# An antibody against an ABM domain, change by change

Our starting design was an antibody Fv with no confidently modelled way of sitting on its target, an ABM domain-containing protein from Actinomycetes. However plausible they sound, the structures and binding effects here were all computed, not measured.

The target: MTIFQAIRYTTHPADIAENERLVRAVYDELADSAPEGFRYATLRLGDSTFLHLAAADGEPPLPSLTAFQEFRAELPRRVEAPPQRDDVLMVGNYRLL

The starting design: VH: QVQLVQSGAEVKKPGSSVKVSCKASGGSINKYAVSWVRQAPGQGLEWMGWIIAAYDKTNYAQKFQGRVIITADESSNTAYMELNSLKSEDTAVYYCAKPADDDDSDPYTDLLGAFGIWGQGTMVTVSS VL: DIVLTQTPLSLPVSLGDQASISCRSSQSVVNPFYGSDVHWYLQKPGQSPKLLIYKVSNRDSGVPDRFSGSGSGTDFTLKISRVEAEDLGVYFCSQLSVNWAYTFGAGTKLELK

Folding the sequences together gives this model.
Amino acid sequence: MTIFQAIRYTTHPADIAENERLVRAVYDELADSAPEGFRYATLRLGDSTFLHLAAADGEPPLPSLTAFQEFRAELPRRVEAPPQRDDVLMVGNYRLL
Amino acid sequence: QVQLVQSGAEVKKPGSSVKVSCKASGGSINKYAVSWVRQAPGQGLEWMGWIIAAYDKTNYAQKFQGRVIITADESSNTAYMELNSLKSEDTAVYYCAKPADDDDSDPYTDLLGAFGIWGQGTMVTVSS
Amino acid sequence: DIVLTQTPLSLPVSLGDQASISCRSSQSVVNPFYGSDVHWYLQKPGQSPKLLIYKVSNRDSGVPDRFSGSGSGTDFTLKISRVEAEDLGVYFCSQLSVNWAYTFGAGTKLELK
Repeated sequence: MTIFQAIRYTTHPADIAENERLVRAVYDELADSAPEGFRYATLRLGDSTFLHLAAADGEPPLPSLTAFQEFRAELPRRVEAPPQRDDVLMVGNYRLL
Repeated sequence: QVQLVQSGAEVKKPGSSVKVSCKASGGSINKYAVSWVRQAPGQGLEWMGWIIAAYDKTNYAQKFQGRVIITADESSNTAYMELNSLKSEDTAVYYCAKPADDDDSDPYTDLLGAFGIWGQGTMVTVSS
Repeated sequence: DIVLTQTPLSLPVSLGDQASISCRSSQSVVNPFYGSDVHWYLQKPGQSPKLLIYKVSNRDSGVPDRFSGSGSGTDFTLKISRVEAEDLGVYFCSQLSVNWAYTFGAGTKLELK
């Protein structure tokens, strides 16, 4: 059974573009390395709220990515409050995940 | 390189408050989070909270929420931890700590991480 | 909050023994975002804790190579290949959660038989 985890946070309005730039760099690096057994999505919820969903079969690839290290390094500066983490139990899925 | 030097031991009565200082030397307190960790006699380590002075951000352990206030003064390069409504169970050594230095051999900046540098500790005794 | 359970709480050894200390988390700290922010510290009597291992398996500067860390999921291990007198003390594991809160294990006292 694949178990997802979710991270949700709200950036300061002035930091939305920088946060997106840093996130896009992570996805560029993922496209190049193409790791197996990793699923990852990042959504912006209307305004400045970001939702990251991820699942990994083993050790996740994100911590080893230079782009993710850069994204993480100043995340506290960009967010209004510490991110909220949730375990995700799949209640239903139709062609989304 | 960075050293953390804490204020001296204190003896307090129940119901009072204590404010412990943690002065950093050899680098700016604005470049990392400062955490506070306590240890009751003969017991383990207990994280209380951190401050990122550069961004005026704090995070507190739920156990201490409402009783602990962590602050920093950039001009004196000093972090502070104030614990209110003291009880005998608050008798402990209080440490400040920071992430390991981000020197030239580490290309990666992390404001939060493992506690690489610790203050010497401050004994706070709460007794009637 | 994530609870870290260390076993054993007391580990009697002879000098030169291999020692192994377990840290088990109440929920997976292998996080698909940050990985495993699991760290190990040694506290000698009358001293502040000292960092030994960060992020599961990385030795801090100056830590001898007889110390190694490993693990994934909920189970993490610190090993000492040949215990020396300077290794005696209390070992703590810790973790940093995704919402930036730390917790510590209760400690394992490494002591002579």

H: and L: mark the antibody's heavy and light chains, each numbered sequentially. Residues without a prefix belong to the target.

## 1. L:Phe33Ser

The binder bearing L:Phe33Ser was predicted to stick less well than the starting design. An aromatic ring in CDR-L1 gave way to a small hydroxyl, perhaps costing useful hydrophobic surface, but neither version had a reliable pose to tell us.

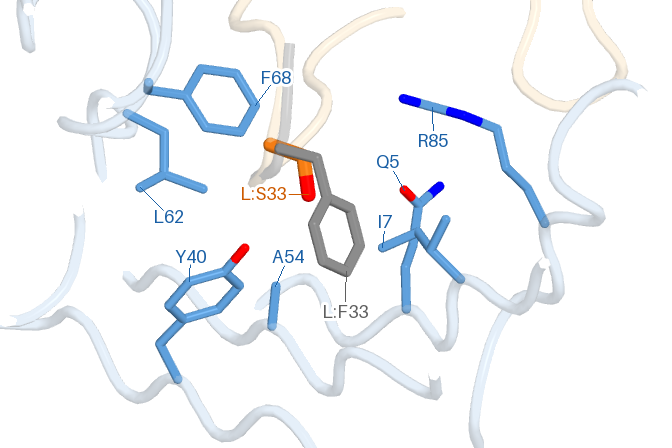
L:Phe33Ser, with the old side chain gray, the new one orange, and target residues including Ile7, Tyr40 and Phe68 blue. Only one of the repeated predictions is pictured each time, with dashes for its possible hydrogen bonds; the text counts only contacts that most of the models share.

## 2. L:Val98Pro

With L:Val98Pro, predicted binding held about steady. Proline restricts the backbone, here in CDR-L3, but the pose remained uncertain and we kept the valine.

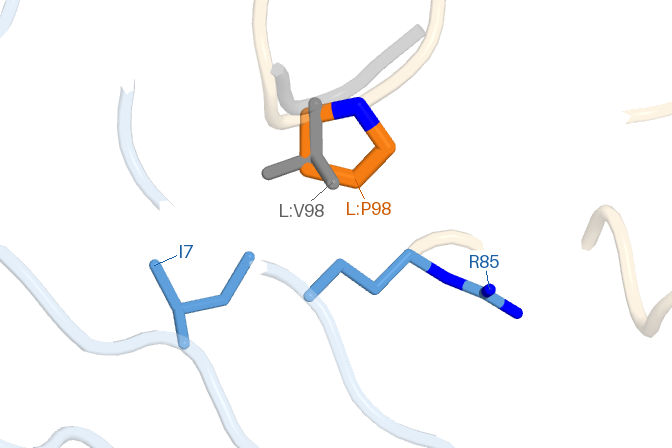
L:Val98Pro with target Ile7 and Arg85.

## 3. L:Pro32Asp + L:Phe33Gly + L:Tyr34Ser

With L:Pro32Asp + L:Phe33Gly + L:Tyr34Ser, the modelled complex seemed more loosely bound. This stretch of CDR-L1 lost its rings and became small and polar. Still lacking a dependable pose, we could not trace the loss to any contact.

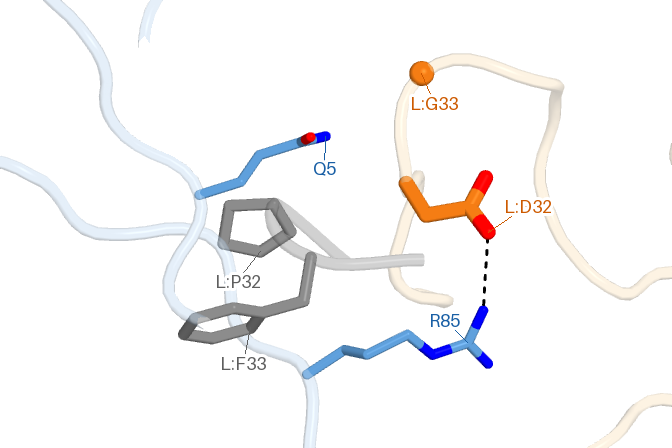
L:Phe33Gly and L:Pro32Asp with target Gln5 and Arg85, the old binder laid onto the new pose.

## 4. L:Val30Ile

Predicted binding after L:Val30Ile was, tentatively, reduced. The change added just one carbon to CDR-L1, and no trustworthy pose emerged to explain it. The starting sequence remained our working design.

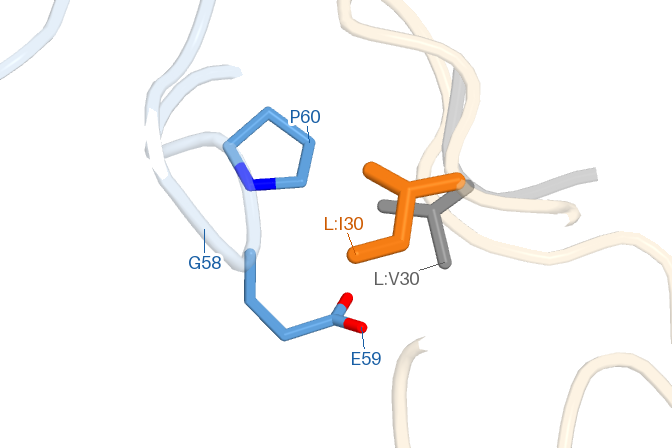
L:Val30Ile with target Gly58, Glu59 and Pro60.

## 5. L:Phe33Leu

The binder bearing L:Phe33Leu outperformed the working design in the predictions. Now we had a credible pose: leucine nestled against Ile7, Tyr40, His52 and Phe68, a largely hydrophobic patch spanning strands and a helix. Such a site would suit leucine better than serine, though why it beat phenylalanine here was unclear. We carried this change forward.

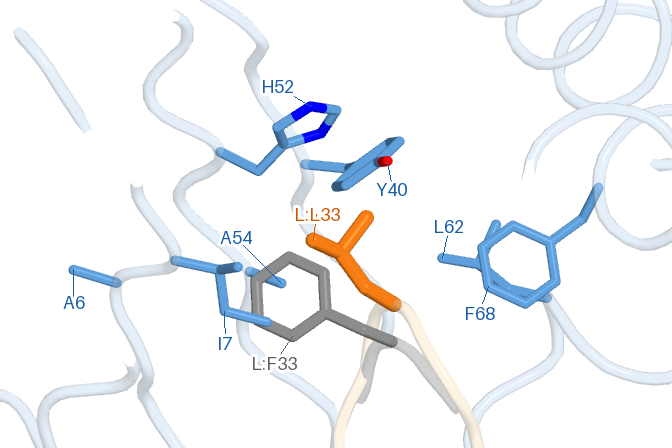
L:Phe33Leu with target residues including Ile7, Tyr40, His52 and Phe68.

## 6. H:Tyr55Glu + H:Pro107Leu + L:Pro32Arg

The mutant bearing H:Tyr55Glu + H:Pro107Leu + L:Pro32Arg was expected to stick far less well than the working design. H:Tyr55, in CDR-H2, had leaned on Arg77, and L:Pro32 on Gln5 and Ala54, while H:Pro107, in CDR-H3, had no lasting contact. Now the pose became uncertain again. Putting charges where rings had packed may have been costly, but the changes could not be separated.

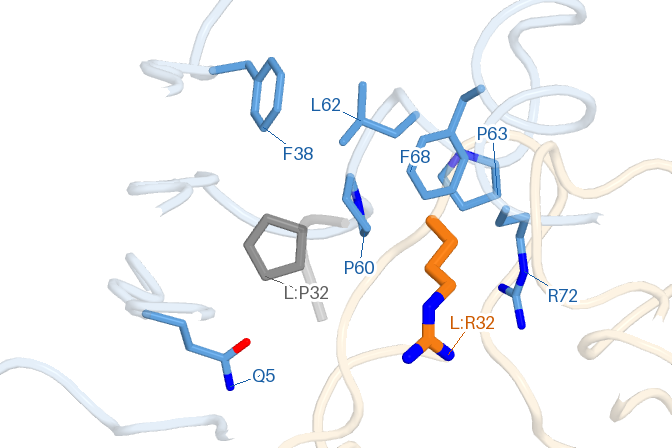
L:Pro32Arg with target residues including Gln5, Pro60 and Phe68, the mutant laid onto the earlier design's pose.

## 7. L:Pro32Ile

With L:Pro32Ile, predicted binding improved greatly. Isoleucine kept proline's contacts with Gln5 and Ala54, reached Ile7 and Pro60, and added a backbone hydrogen bond to Gln5. Why might that work? Isoleucine has the backbone NH that proline lacks and, unlike the aspartate and arginine tried earlier, a greasy side chain to lay against the target's strands.

CDR-H3 adjusted too: H:Asp106 replaced H:Asp110 in a salt bridge with Arg72, H:Pro107 met Ala73, and H:Leu111 lost contacts with Ala73 and Glu74. This became the working design.

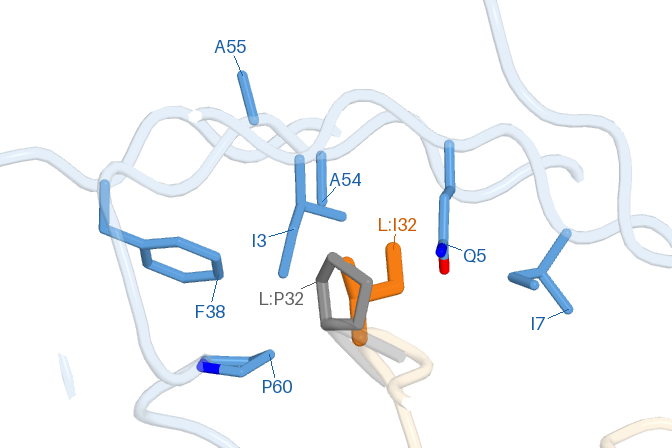
L:Pro32Ile with target residues including Gln5, Ile7, Ala54 and Pro60.

## 8. L:Ser28Ala

With L:Ser28Ala, the modelled complex seemed much more loosely bound. Serine, in CDR-L1, had made a backbone hydrogen bond to Arg85, which alanine only grazed. The pose shifted, and the Arg72 salt bridge passed back to H:Asp110. Since alanine has the same backbone, the serine hydroxyl may have helped indirectly, by shaping the loop.

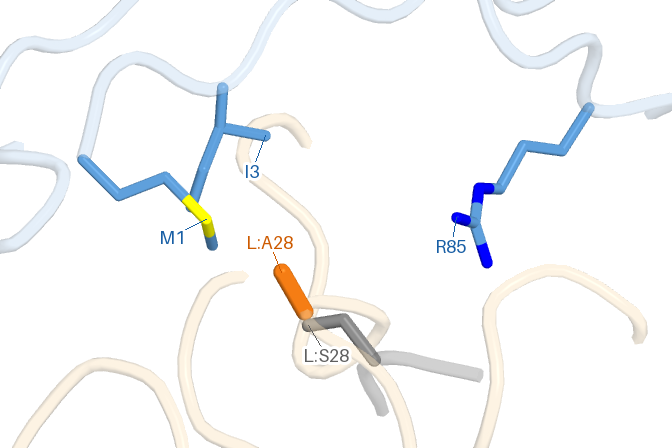
L:Ser28Ala with target Met1, Ile3 and Arg85.

## 9. H:Pro107Asn + L:Tyr34Glu + L:Trp100Tyr

Predicted binding after H:Pro107Asn + L:Tyr34Glu + L:Trp100Tyr was much reduced. L:Trp100, in CDR-L3, had covered Leu75, Pro76, Val79, Pro82 and Pro83; the smaller tyrosine let go of Leu75 and Val79. L:Glu34 traded packing on Arg72 for a backbone hydrogen bond, and H:Asn107 left Ala73 and merely brushed Gln69. New hydrogen bonds elsewhere apparently could not make up for lost packing, though no single change could be blamed.

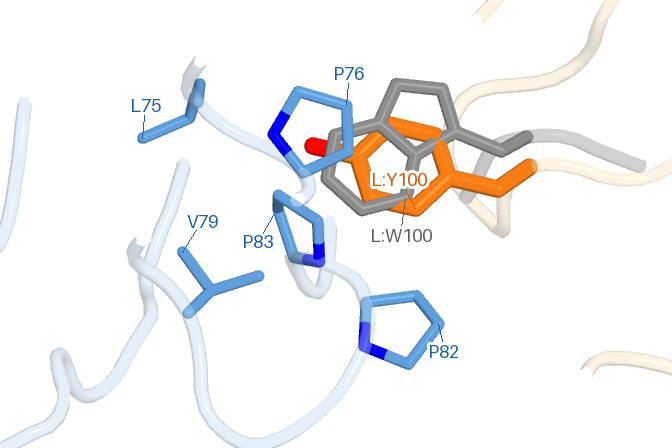
L:Trp100Tyr with target Leu75, Pro76, Val79, Pro82 and Pro83.

## 10. H:Tyr108Lys + L:Leu33Phe + L:Asn99Asp

The binder bearing H:Tyr108Lys + L:Leu33Phe + L:Asn99Asp far outperformed the working design in the predictions. Notice that phenylalanine was back, now beside L:Ile32. Where leucine had been touching Ile7 and Phe68, the ring also reached Tyr9, His52, Phe71 and Leu75, and its backbone hydrogen-bonded to Arg72. Its fit may therefore depend on its neighbours.

H:Lys108 left tyrosine's place on Arg72 to lie along Thr66, Gln69 and Glu70, where its positive charge may suit the glutamate. L:Asp99, like the asparagine, scarcely met Pro82 and Pro83. Elsewhere, H:Tyr55 gained a hydrogen bond to Glu74, and H:Asp110 took over the Arg72 salt bridge. We kept all three changes, crediting them jointly.

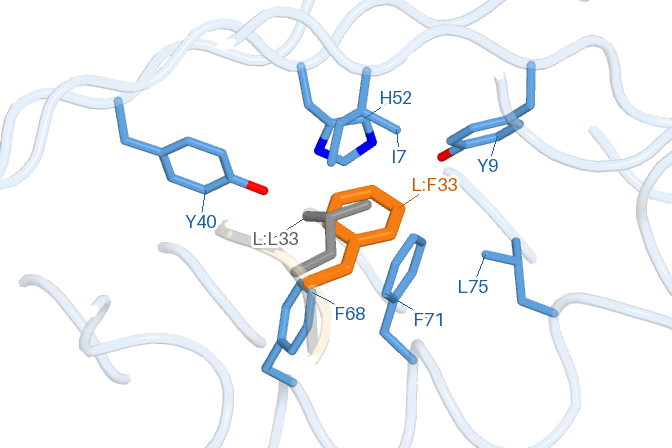
L:Leu33Phe with target residues including Ile7, Tyr9, His52, Phe68, Phe71 and Leu75.

## 11. L:Phe33Met

The mutant bearing L:Phe33Met was predicted to stick far less well than the working design. Methionine retained Phe68, Leu75 and the backbone bond to Arg72, but lost Ile7, Tyr9, His52 and Phe71. In this setting, a flexible hydrophobic chain apparently could not stand in for a flat ring among aromatic neighbours.

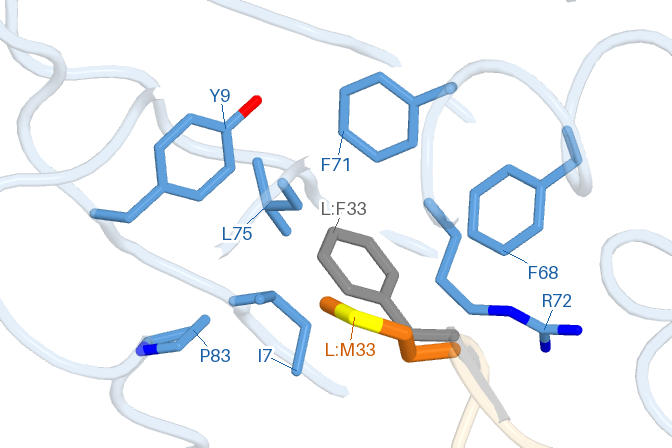
L:Phe33Met with target residues including Ile7, Tyr9, Phe68, Phe71 and Leu75.

## 12. L:Gly35Ala

With L:Gly35Ala, predicted binding weakened sharply. Glycine had only skimmed Glu59 and Pro63, and alanine skimmed Pro63, so direct contacts explained little. However, L:Ile32 stopped packing against Gln5, and H:Lys108 against Glu70. CDR-L1 may need a backbone shape that glycine adopts more easily.

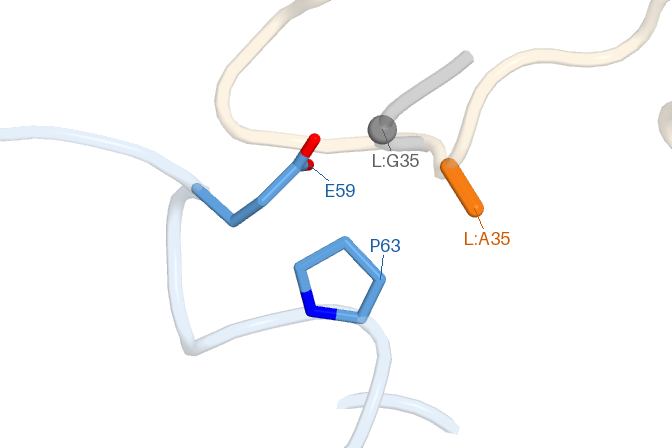
L:Gly35Ala with target Glu59 and Pro63.

## 13. H:Pro107Ser + L:Val30Met + L:Asn31Gly

With H:Pro107Ser + L:Val30Met + L:Asn31Gly, the modelled complex seemed much more loosely bound. L:Met30 kept valine's packing on Ile3 and Pro60 and its backbone bond to Gln5, adding Glu59. L:Gly31 stayed as marginal as the asparagine, and H:Ser107 lost proline's faint touch on the helix. Farther away, H:Tyr55 lost its bond to Glu74, and H:Lys108 left Gln69 and Glu70. Removing a proline and adding a glycine may have loosened the loops.

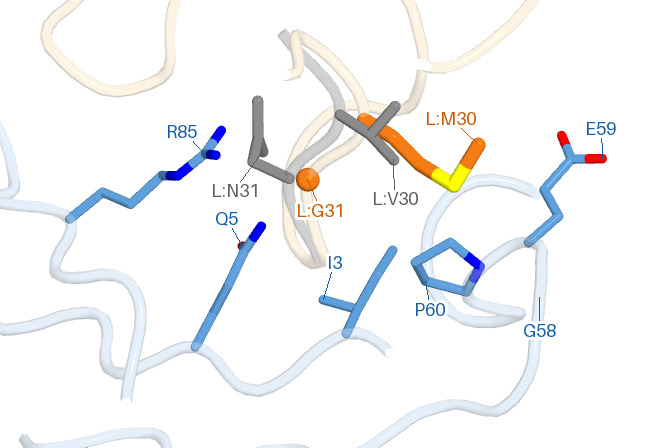
L:Val30Met and L:Asn31Gly with target residues including Ile3, Gln5, Glu59 and Pro60.

## 14. L:Trp100Met

Predicted binding after L:Trp100Met was greatly reduced. Methionine kept most of tryptophan's partners but missed Val79, as tyrosine had. In CDR-H2, H:Tyr55 lost its bond to Glu74, and H:Lys57 exchanged a bond to the Pro76 backbone for one to His12. This lone change suggested that the proline-rich surface needs tryptophan's breadth.

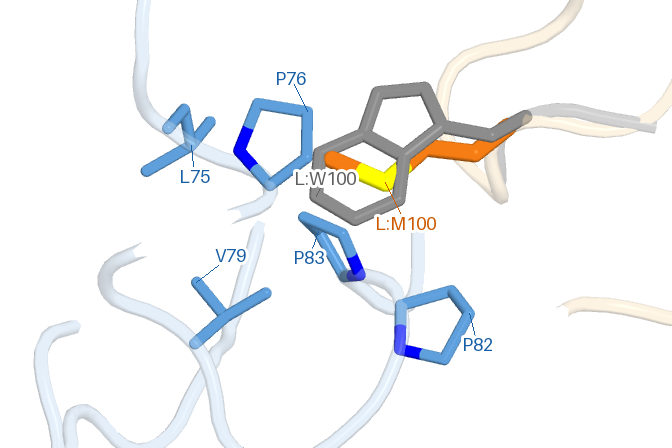
L:Trp100Met with target Leu75, Pro76, Val79, Pro82 and Pro83.

## 15. H:Asp110Thr + L:Phe33Ile + L:Tyr34Asp

The binder bearing H:Asp110Thr + L:Phe33Ile + L:Tyr34Asp fell far short of the working design in the predictions. Threonine gave up the salt bridge to Arg72, although L:Asp34 formed one while still packing there as tyrosine had. L:Ile33 kept only Ile7 and Phe68 of the ring's partners and lost the backbone bond to Arg72. Relocating the salt bridge apparently could not offset the combined losses.

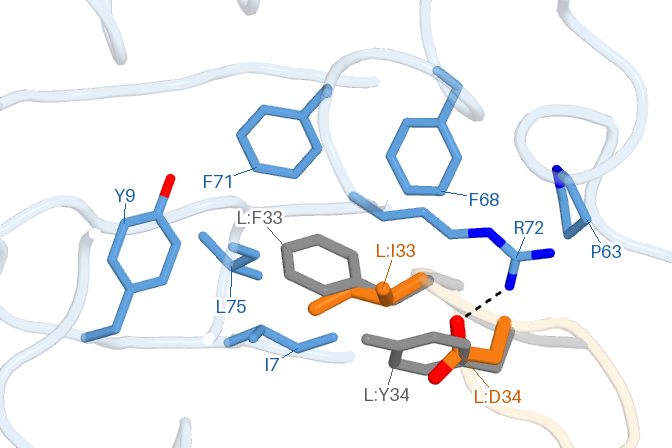
L:Phe33Ile and L:Tyr34Asp with target residues including Ile7, Tyr9, Phe68, Phe71 and Arg72.

## What this target wants

Mutant 10 was our best design, with a confidently modelled interface and far better predicted binding than the start. Because position 33 had returned to phenylalanine, its net changes were H:Tyr108Lys + L:Pro32Ile + L:Asn99Asp.

The final design: VH: QVQLVQSGAEVKKPGSSVKVSCKASGGSINKYAVSWVRQAPGQGLEWMGWIIAAYDKTNYAQKFQGRVIITADESSNTAYMELNSLKSEDTAVYYCAKPADDDDSDPKTDLLGAFGIWGQGTMVTVSS VL: DIVLTQTPLSLPVSLGDQASISCRSSQSVVNIFYGSDVHWYLQKPGQSPKLLIYKVSNRDSGVPDRFSGSGSGTDFTLKISRVEAEDLGVYFCSQLSVDWAYTFGAGTKLELK

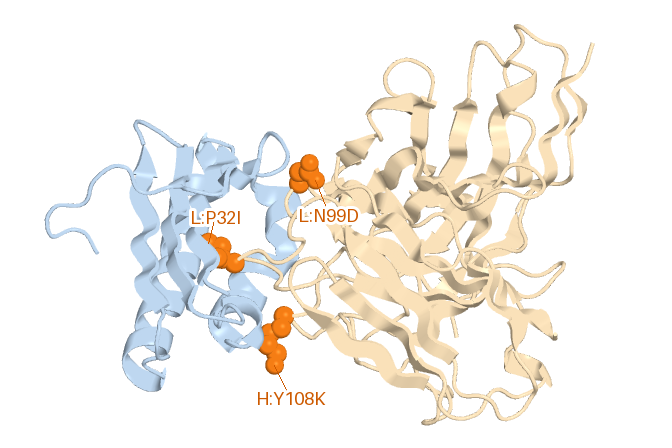
The whole final complex, target pale blue and binder pale orange, with side chains that differ from the start as orange spheres.

The predictions favored a hydrophobic grip centred on CDR-L1. That meant isoleucine at L:32, packing against the strands with its backbone bonded to Gln5, and, in that setting, phenylalanine at L:33, among Ile7, Tyr9, His52, Phe68, Phe71 and Leu75. They also favored a broad tryptophan at L:100, spanning Leu75 and the proline-rich loop beyond it.

Around this core, the favored design placed H:Asp110 and L:Tyr34 on Arg72, H:Lys108 beside Glu70, H:Tyr55 on Glu74 and Arg77, and L:Val30 on Ile3 and Pro60, though their individual contributions were less certain.

The predictions argued against replacing the L:Phe33 or L:Trp100 rings with slimmer side chains once this interface had formed. They also warned against disturbing L:Ser28 or L:Gly35, small residues that may hold CDR-L1 in shape.